# Side-chain swaps in a nanobody against a DUF4760 protein

The target is a bacterial DUF4760 domain-containing protein. Its site is almost entirely helical and mixes hydrophobic side chains with polar and charged ones.

Target sequence: MTLENVASTLALLGIGGLLGTYFRILWERKNSALLQKQEFKEVRYKCVIILLLAYLDFEKSKTHLHRQGRENINTLQDLEDELLTEWNNMILFASEEVLFAMKQFLKNPSYEKFIHIAINMRKDLWGGSISLKSILKMNTD

Starting nanobody sequence: EVQLVESGGGLVQAGGSLRLSCVASGIKLDDGILAWYRQPPGNERDWVATIAGDFTAYADSVKGRFTVSRDNAKNTLYLQMNSLEPEDTATYYCWDIWNDIWGQGTLVTVSS

Modelled complex:
């Protein structure tokens, strides 16, 4: 019972098959063509964030990835291949700043580059401000 | 109004434990991308831990000693800090990365 409650909670944030997640979310939200564009991008960005975070601690993350329907990811190389596929798909909708930040992460992964991606995704979605301290910390790494 | 409020800081002896809480109001944490940062006296904010969904990552300096978790029913982010060392002395902040909201911070002092 307790383990099922934890598993159910963990499954709610699923990073399973991109098509399944994409269609379910689109149909569960109230939609206009305009709102769907931003909601689609946000959902896709959150899925990519999960994969990036899983990359930074793969041994711990592997079991969670399998529960989310990504049973094809058994090695760090499998995850890298999945991230490259996501980067290629992102060319269709992501800002140049997000694409560049992900390219830098894929070259030499680090938490600072992960944060840089997240900040650029937020900026692409809402034009939010980026903390000057966060930028300076990334630059000194 | 959207707020993150940290609590649970204080003075603790080296080797001790503390549990920090970050309670959100005006926003839900359940699908958030959330982090703990710390600012040692006279230094920049340093990353401690991040949680998104079931996935976590930790700075090397705290791996094995600190655990980040979330209780969606209480809309609260936690940081369990064990085996504390004097270099863990800092003001600890929670950050909702996705919504760009910072808490006010809670001071942790670890004495030798």
């Amino acid at each position: 019972m307790t383990l099922e409650n934890v598993a159910s909670t963990l499954a709610l944030l699923g990073i399973g098959g991109l098509l399944g997640t994409y269609f379910r979310i689109l149909w569960e939200r109230k939609n206009s063509a305009l709102l769907q564009k931003q909601e689609f991008k946000e959902v896709r960005y959150k899925c990519v964030i999960i994969l990036l975070l899983a990359y930074l601690d793969f041994e711990k993350s592997k079991t969670h990835l399998h529960r989310q329907g990504r049973e094809n990811i058994n090695t760090l190389q499998d995850l890298e291949d999945e991230l490259l596929t996501e980067w290629n798909n992102m060319i269709l909708f992501a800002s140049e700043e997000v694409l560049f930040a992900m390219k830098q992460f894929l070259k030499n992964p680090s938490y600072e580059k992960f944060i840089h991606i997240a900040i650029n995704m937020r900026k692409d979605l809402w034009g939010g401000s980026i903390s000057l301290k966060s930028i300076l910390k990334m630059n000194t790494d | 109004e959207v707020q993150l409020v940290e609590s649970g800081g204080g003075l603790v002896q080296a080797g001790g434990s503390l549990r920090l809480s970050c309670v959100a109001s005006g926003i839900k944490l359940d699908d958030g991308i959330l982090a703990w940062y710390r600012q040692p006296p006279g230094n920049e904010r340093d990353w401690v831990a991040t949680i998104a969904g079931d996935f976590t990552a930790y700075a090397d300096s705290v791996k094995g000693r600190f655990t980040v978790s979330r209780d969606n029913a209480k809309n609260t982010l936690y940081l369990q800090m064990n085996s504390l060392e004097p270099e863990d002395t800092a003001t600890y902040y929670c950050w909702d990365i996705w919504n760009d909201i910072w808490g006010q911070g809670t001071l942790v002092t670890v004495s030798s």

All structures and outcomes described here come from computational prediction, and none is measured.

Initially, the binder's CDR1 meets target Lys46 and Ile49, CDR2 covers the surface around Leu53 and His64, and CDR3 reaches Ile115 and Arg122. Binder Trp47 and Thr50 hydrogen-bond to target Tyr111. Each candidate makes three swaps in the parent, the best binder design so far.

## Candidate 1

With Asp30Phe, Gly53His and Tyr58Pro, the nanobody is predicted to bind more loosely. Binder His53 rests against target Ile50, which glycine only grazes, and Pro58 trades a marginal contact with target Lys60 for packing against Asp57. Position 30 has no stable partner either way. Binder Thr50 loses its packing on target Tyr111, which may outweigh the gains.

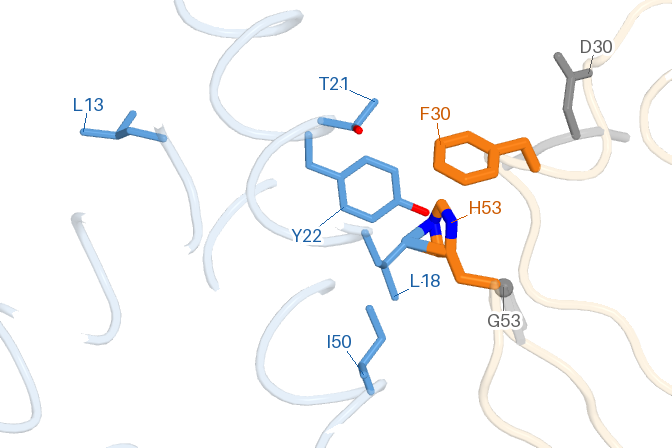
Gly53His and Asp30Phe with target Leu18, Tyr22 and Ile50, showing old side chains in gray, new ones in orange and target residues in blue. The close-ups each come from a single predicted structure, whose polar contacts are dashed; a bond that most other predictions lack is treated as absent in the text.

## Candidate 2

Against the parent, Asp30Phe, Asp54Gly and Trp95Arg likely lose heavily on binding. No reliable pose emerges. In the parent, Asp54 lies against target His64 and Trp95 against target Ile115. Placing a charge beside that isoleucine is a plausible cost, though it is not tested alone.

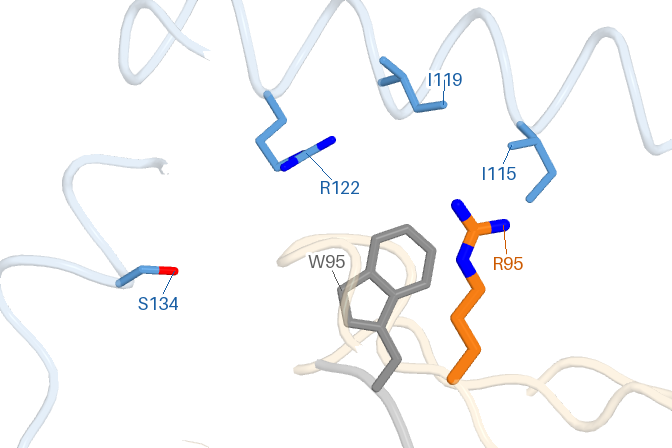
Trp95Arg with target Ile115, Ile119 and Arg122.

## Candidate 3

For Asp31His, Ala57Ser and Ile97Thr, the predicted result is far worse. The binder cannot be placed with confidence. Possible causes include removal of Asp31's salt bridge to target Lys46 and added polarity where Ala57 and Ile97 meet target Leu53 and Ile115.

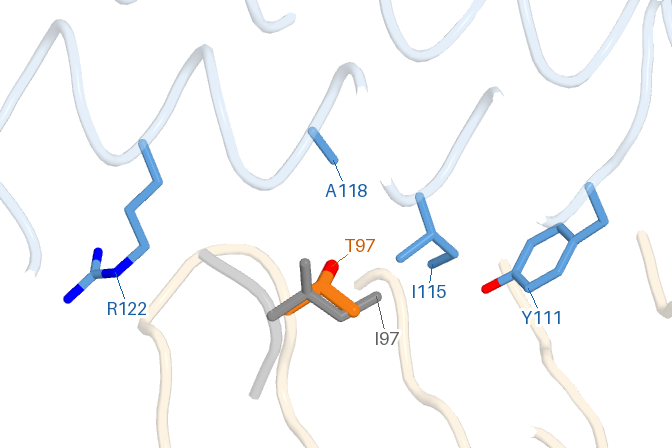
Ile97Thr with target Ile115, Ala118 and Arg122.

## Candidate 4

Gly53Asp, Phe55Leu and Ile97Trp are expected to make binding much less potent. The new contacts are uncertain. The parent's Phe55 sits among target Ile50, Leu53, Ala54, Ser61, His64 and Leu65. Leucine may underfill that space, while tryptophan may crowd target Ile115.

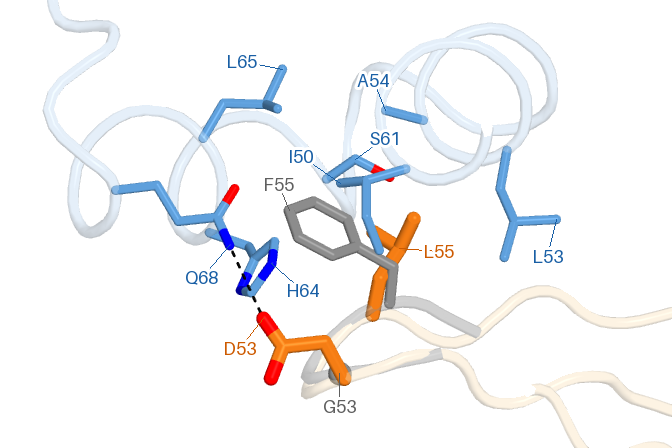
Phe55Leu and Gly53Asp with target Ile50, Leu53, His64 and Gln68.

## Candidate 5

Ala35Arg, Phe55Leu and Tyr58Phe leave a much weaker predicted binder. Without a dependable pose, the cause is unclear. The binder again loses the Phe55 ring, and a long, charged arginine may fit poorly where Ala35 skims target Tyr111.

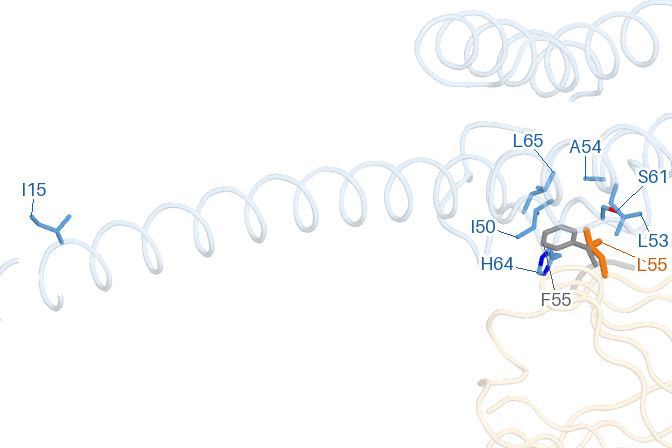
Phe55Leu with target Ile50, Leu53, His64 and Leu65.

## Candidate 6

The Asp54Thr, Ala57Met and Asp100Glu variant performs far worse than the parent in the model. Its placement is unresolved. Methionine may be too long beside target Leu53, and glutamate, despite keeping the charge, may disturb the salt bridge that binder Asp100 makes with target Arg122.

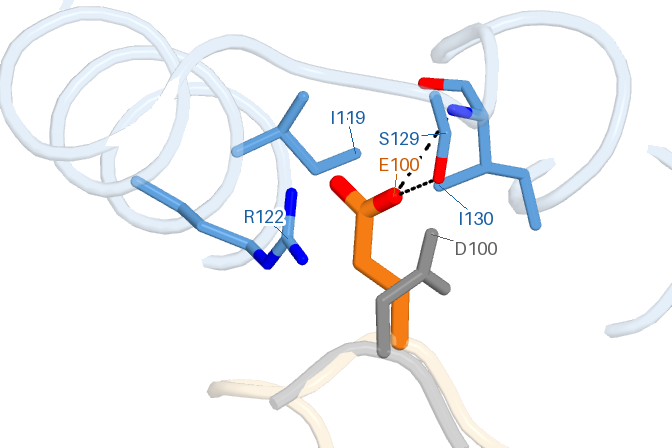
Asp100Glu with target Ile119, Arg122 and Ile130.

## Candidate 7

With Ala35Ile, Gly53Ala and Tyr58Arg, modelled binding is looser. Binder positions 35 and 53 still make only glancing contacts, while Arg58 brings a positive charge close to target Lys60, probably causing repulsion. Binder Phe55 and Ile97 also lose packing on target Leu53 and Ile115, respectively, and gains elsewhere apparently do not compensate.

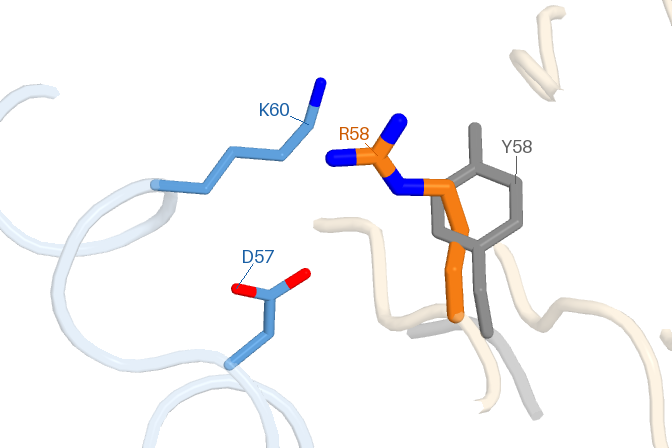
Tyr58Arg with target Asp57 and Lys60.

## Candidate 8

Against the parent, Asp30Leu, Asp31Ser and Thr50Lys likely lose by a wide margin. No trustworthy complex is obtained. Serine cannot keep the salt bridge to target Lys46. Lysine may also be too large to replace binder Thr50, which nestles against target Leu53 and Tyr111 and hydrogen-bonds to the latter.

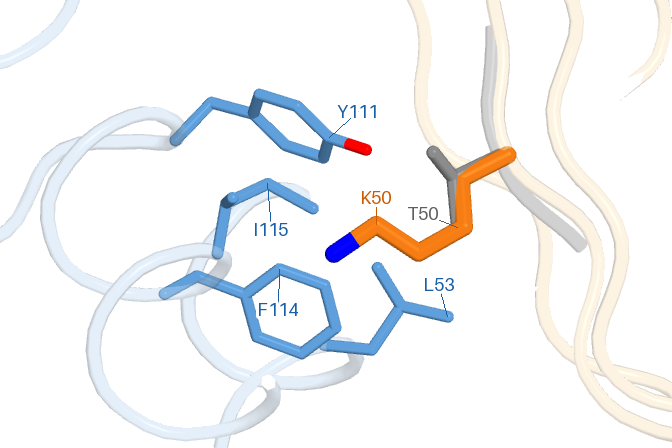
Thr50Lys, overlaid on the parent's pose, with target Leu53, Tyr111 and Phe114.

## Candidate 9

For Ile33Leu, Ala52Phe and Gly53Glu, the predicted result is better, and this candidate replaces the starting design as parent. Binder Leu33 keeps target Ile49 and adds Phe114. Where Ala52 offers little contact, Phe52 lies across target Lys46, Ile49 and Ile50, and binder Glu53 gains a hydrogen bond to target Gln68.

Fuller hydrophobic coverage and the new bond plausibly outweigh the losses: binder Asp31's salt bridge, Ala57's packing on target Leu53 and Trp98's hydrogen bond to target Glu42. No single swap can be credited.

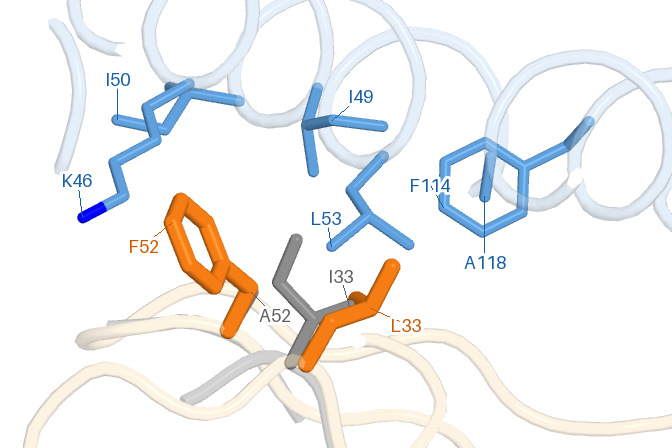
Ala52Phe and Ile33Leu with target Lys46, Ile49, Ile50 and Phe114.

## Candidate 10

Leu33Val, Phe52Leu and Phe55Leu are expected to render the binder far less potent than its new parent. All three side chains shrink, and the pose shifts. Val33 loses target Ile49, Leu52 exchanges target Lys46 for Leu53, and Leu55 no longer reaches target Leu65 or Gln68. Hydrophobicity seems insufficient without matching size and shape.

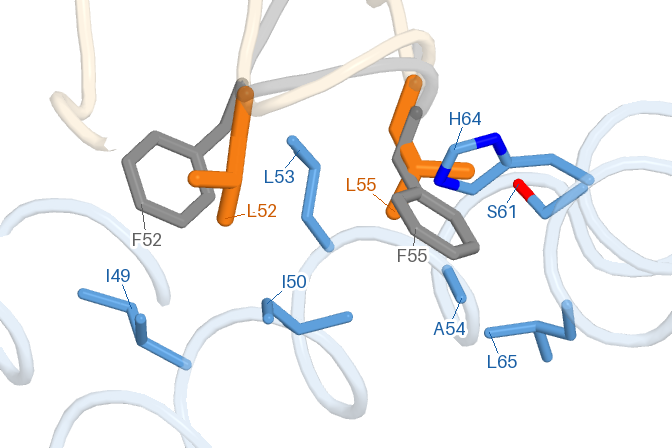
Phe55Leu and Phe52Leu with target Ile49, Ile50, Leu53 and His64.

## Candidate 11

Ala35Leu, Phe52Tyr and Phe55Met leave a weaker predicted binder. Tyr52 preserves its predecessor's contacts and Leu35 gains target Ile115, but Met55 gives up target Ser61, Leu65 and Gln68. A flexible chain may fill this pocket less well than a ring. Binder Trp47 also loses its hydrogen bond to target Tyr111, and binder Ile97 and Asp100 lose their polar links to target Arg122.

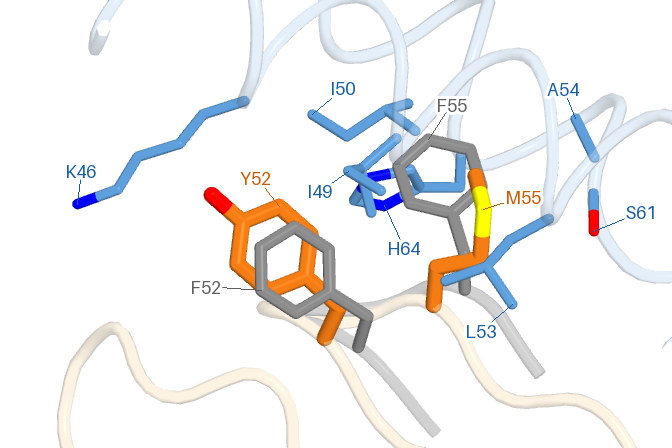
Phe55Met and Phe52Tyr with target Lys46, Ile50, Leu53 and His64.

## Candidate 12

The Leu33Asp, Thr56Asp and Ala57Gln variant performs far worse than the parent in the model. Its pose is uncertain. The parent's Thr56 and Ala57 make only light contact, whereas Leu33 sits against target Ile49 and Phe114, where burying a carboxylate would probably be costly.

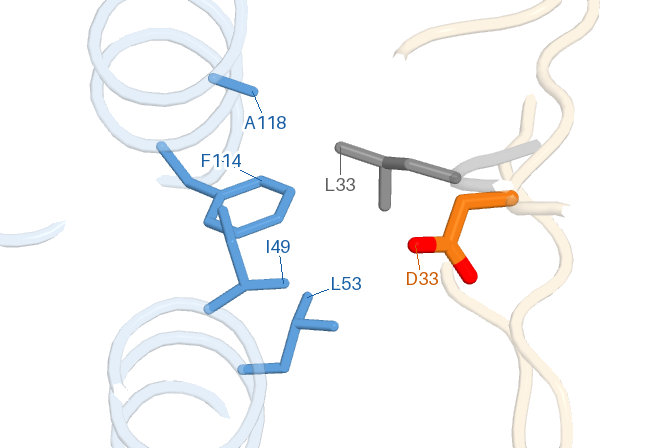
Leu33Asp with target Ile49, Leu53 and Phe114.

## Candidate 13

With Leu33Ile, Phe55Asn and Thr56Arg, predicted binding is much looser. Ile33 loses target Phe114, and Arg56 only brushes target Asp57 and Ser61. Small, polar Asn55 scarcely engages the pocket that phenylalanine fills, suggesting lost packing as a cause. Hydrogen bonds from binder Glu53 to target Gln68 and binder Ile97 to target Arg122 also disappear.

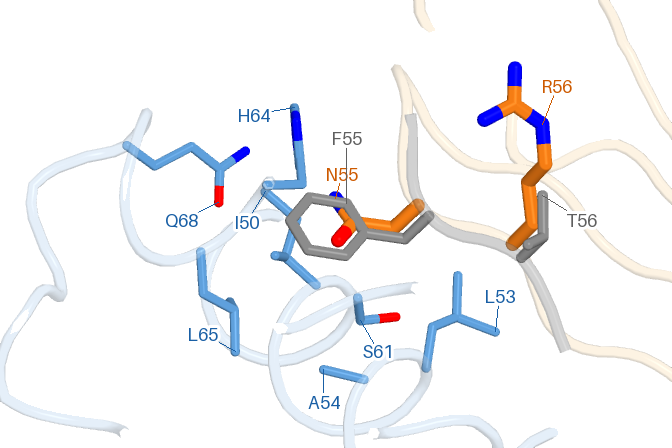
Phe55Asn and Thr56Arg with target Leu53, Ser61, His64 and Gln68.

## Candidate 14

Against the parent, Leu33Ser, Phe52Asp and Asp100Tyr likely lose badly on binding. The model finds no convincing arrangement. The first two swaps presumably strip hydrophobic cover from target Ile49, Ile50 and Phe114, and the third removes the charge paired with target Arg122.

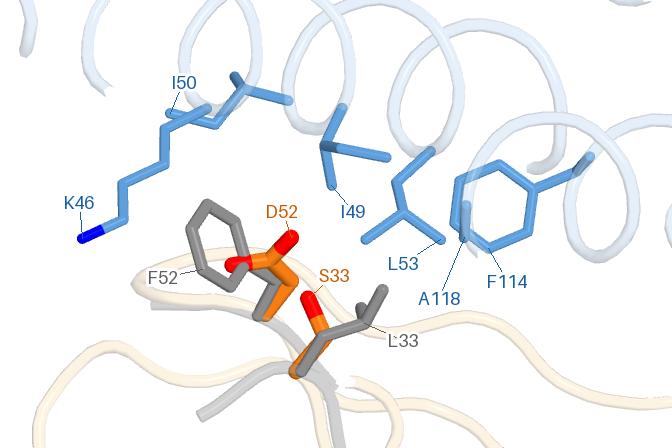
Phe52Asp and Leu33Ser, overlaid on the parent's pose, with target Ile49, Ile50 and Phe114.

## Candidate 15

For Lys28Asn, Asp54Glu and Ala57Val, the predicted result is better, and this candidate becomes the parent. Val57 packs against target Leu53 and Tyr111, whereas alanine only skims Leu53 and Leu56. Neighbouring binder Thr56 gains a backbone hydrogen bond to target Lys60. Position 28 still lacks a steady partner and Glu54 retains the contact with target His64, so valine's fit is a plausible explanation, although no candidate isolates it.

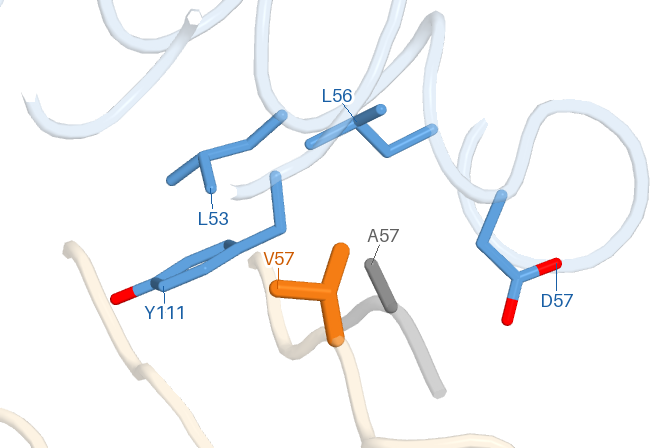
Ala57Val with target Leu53, Leu56 and Tyr111.

## Candidate 16

Asp31Phe, Val57Lys and Asp100Phe are expected to make binding far less potent. The parent has salt bridges from Asp31 to target Lys46, now restored, and from Asp100 to target Arg122. Both vanish, although Phe100 still leans on the arginine. Lys57 leaves target Leu53 and Tyr111 to contact Leu56 and hydrogen-bond to its backbone, apparently a poor exchange for the lost packing and charge pairs.

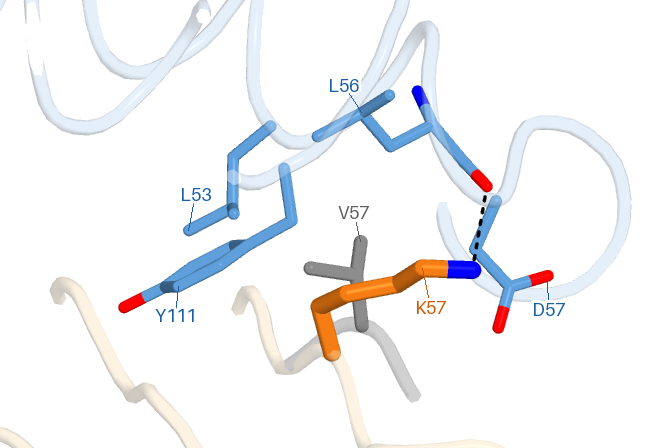
Val57Lys with target Leu53, Leu56 and Tyr111.

## Final design

Candidate 15 is the best overall and is predicted to bind far better than the start. It carries Lys28Asn, Ile33Leu, Ala52Phe, Gly53Glu, Asp54Glu and Ala57Val.

Final sequence: EVQLVESGGGLVQAGGSLRLSCVASGINLDDGLLAWYRQPPGNERDWVATIFEEFTVYADSVKGRFTVSRDNAKNTLYLQMNSLEPEDTATYYCWDIWNDIWGQGTLVTVSS

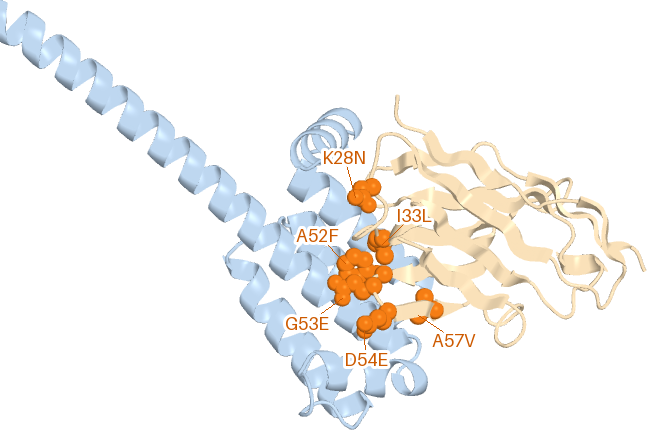
The final complex, with the target pale blue, the binder pale orange and side chains that differ from the start as orange spheres.

## What the target wants from a binder

Because swaps come in groups, preferences at single positions are inferences. The predictions favor close hydrophobic coverage of target Ile49, Ile50, Leu53, Tyr111 and Phe114, supplied by leucine at binder position 33, phenylalanine at 52 and 55, and a compact valine at 57. Binder Trp95, Ile97 and Trp98 extend this coverage to target Ile115, Ile119, Met121 and Trp126.

Around that core, they favor aspartates at binder positions 31 and 100, facing target Lys46 and Arg122. Hydrogen bonds complete the interface, from binder Trp47 and Thr50 to target Tyr111, Glu53 to target Gln68, and Thr56 to target Lys60.

The predictions argue against replacing binder Phe55, putting small or charged residues at 33 and 52, and removing the salt bridges. They also disfavor every candidate that adds lysine or arginine, whether against the hydrophobic surface or beside target Lys60.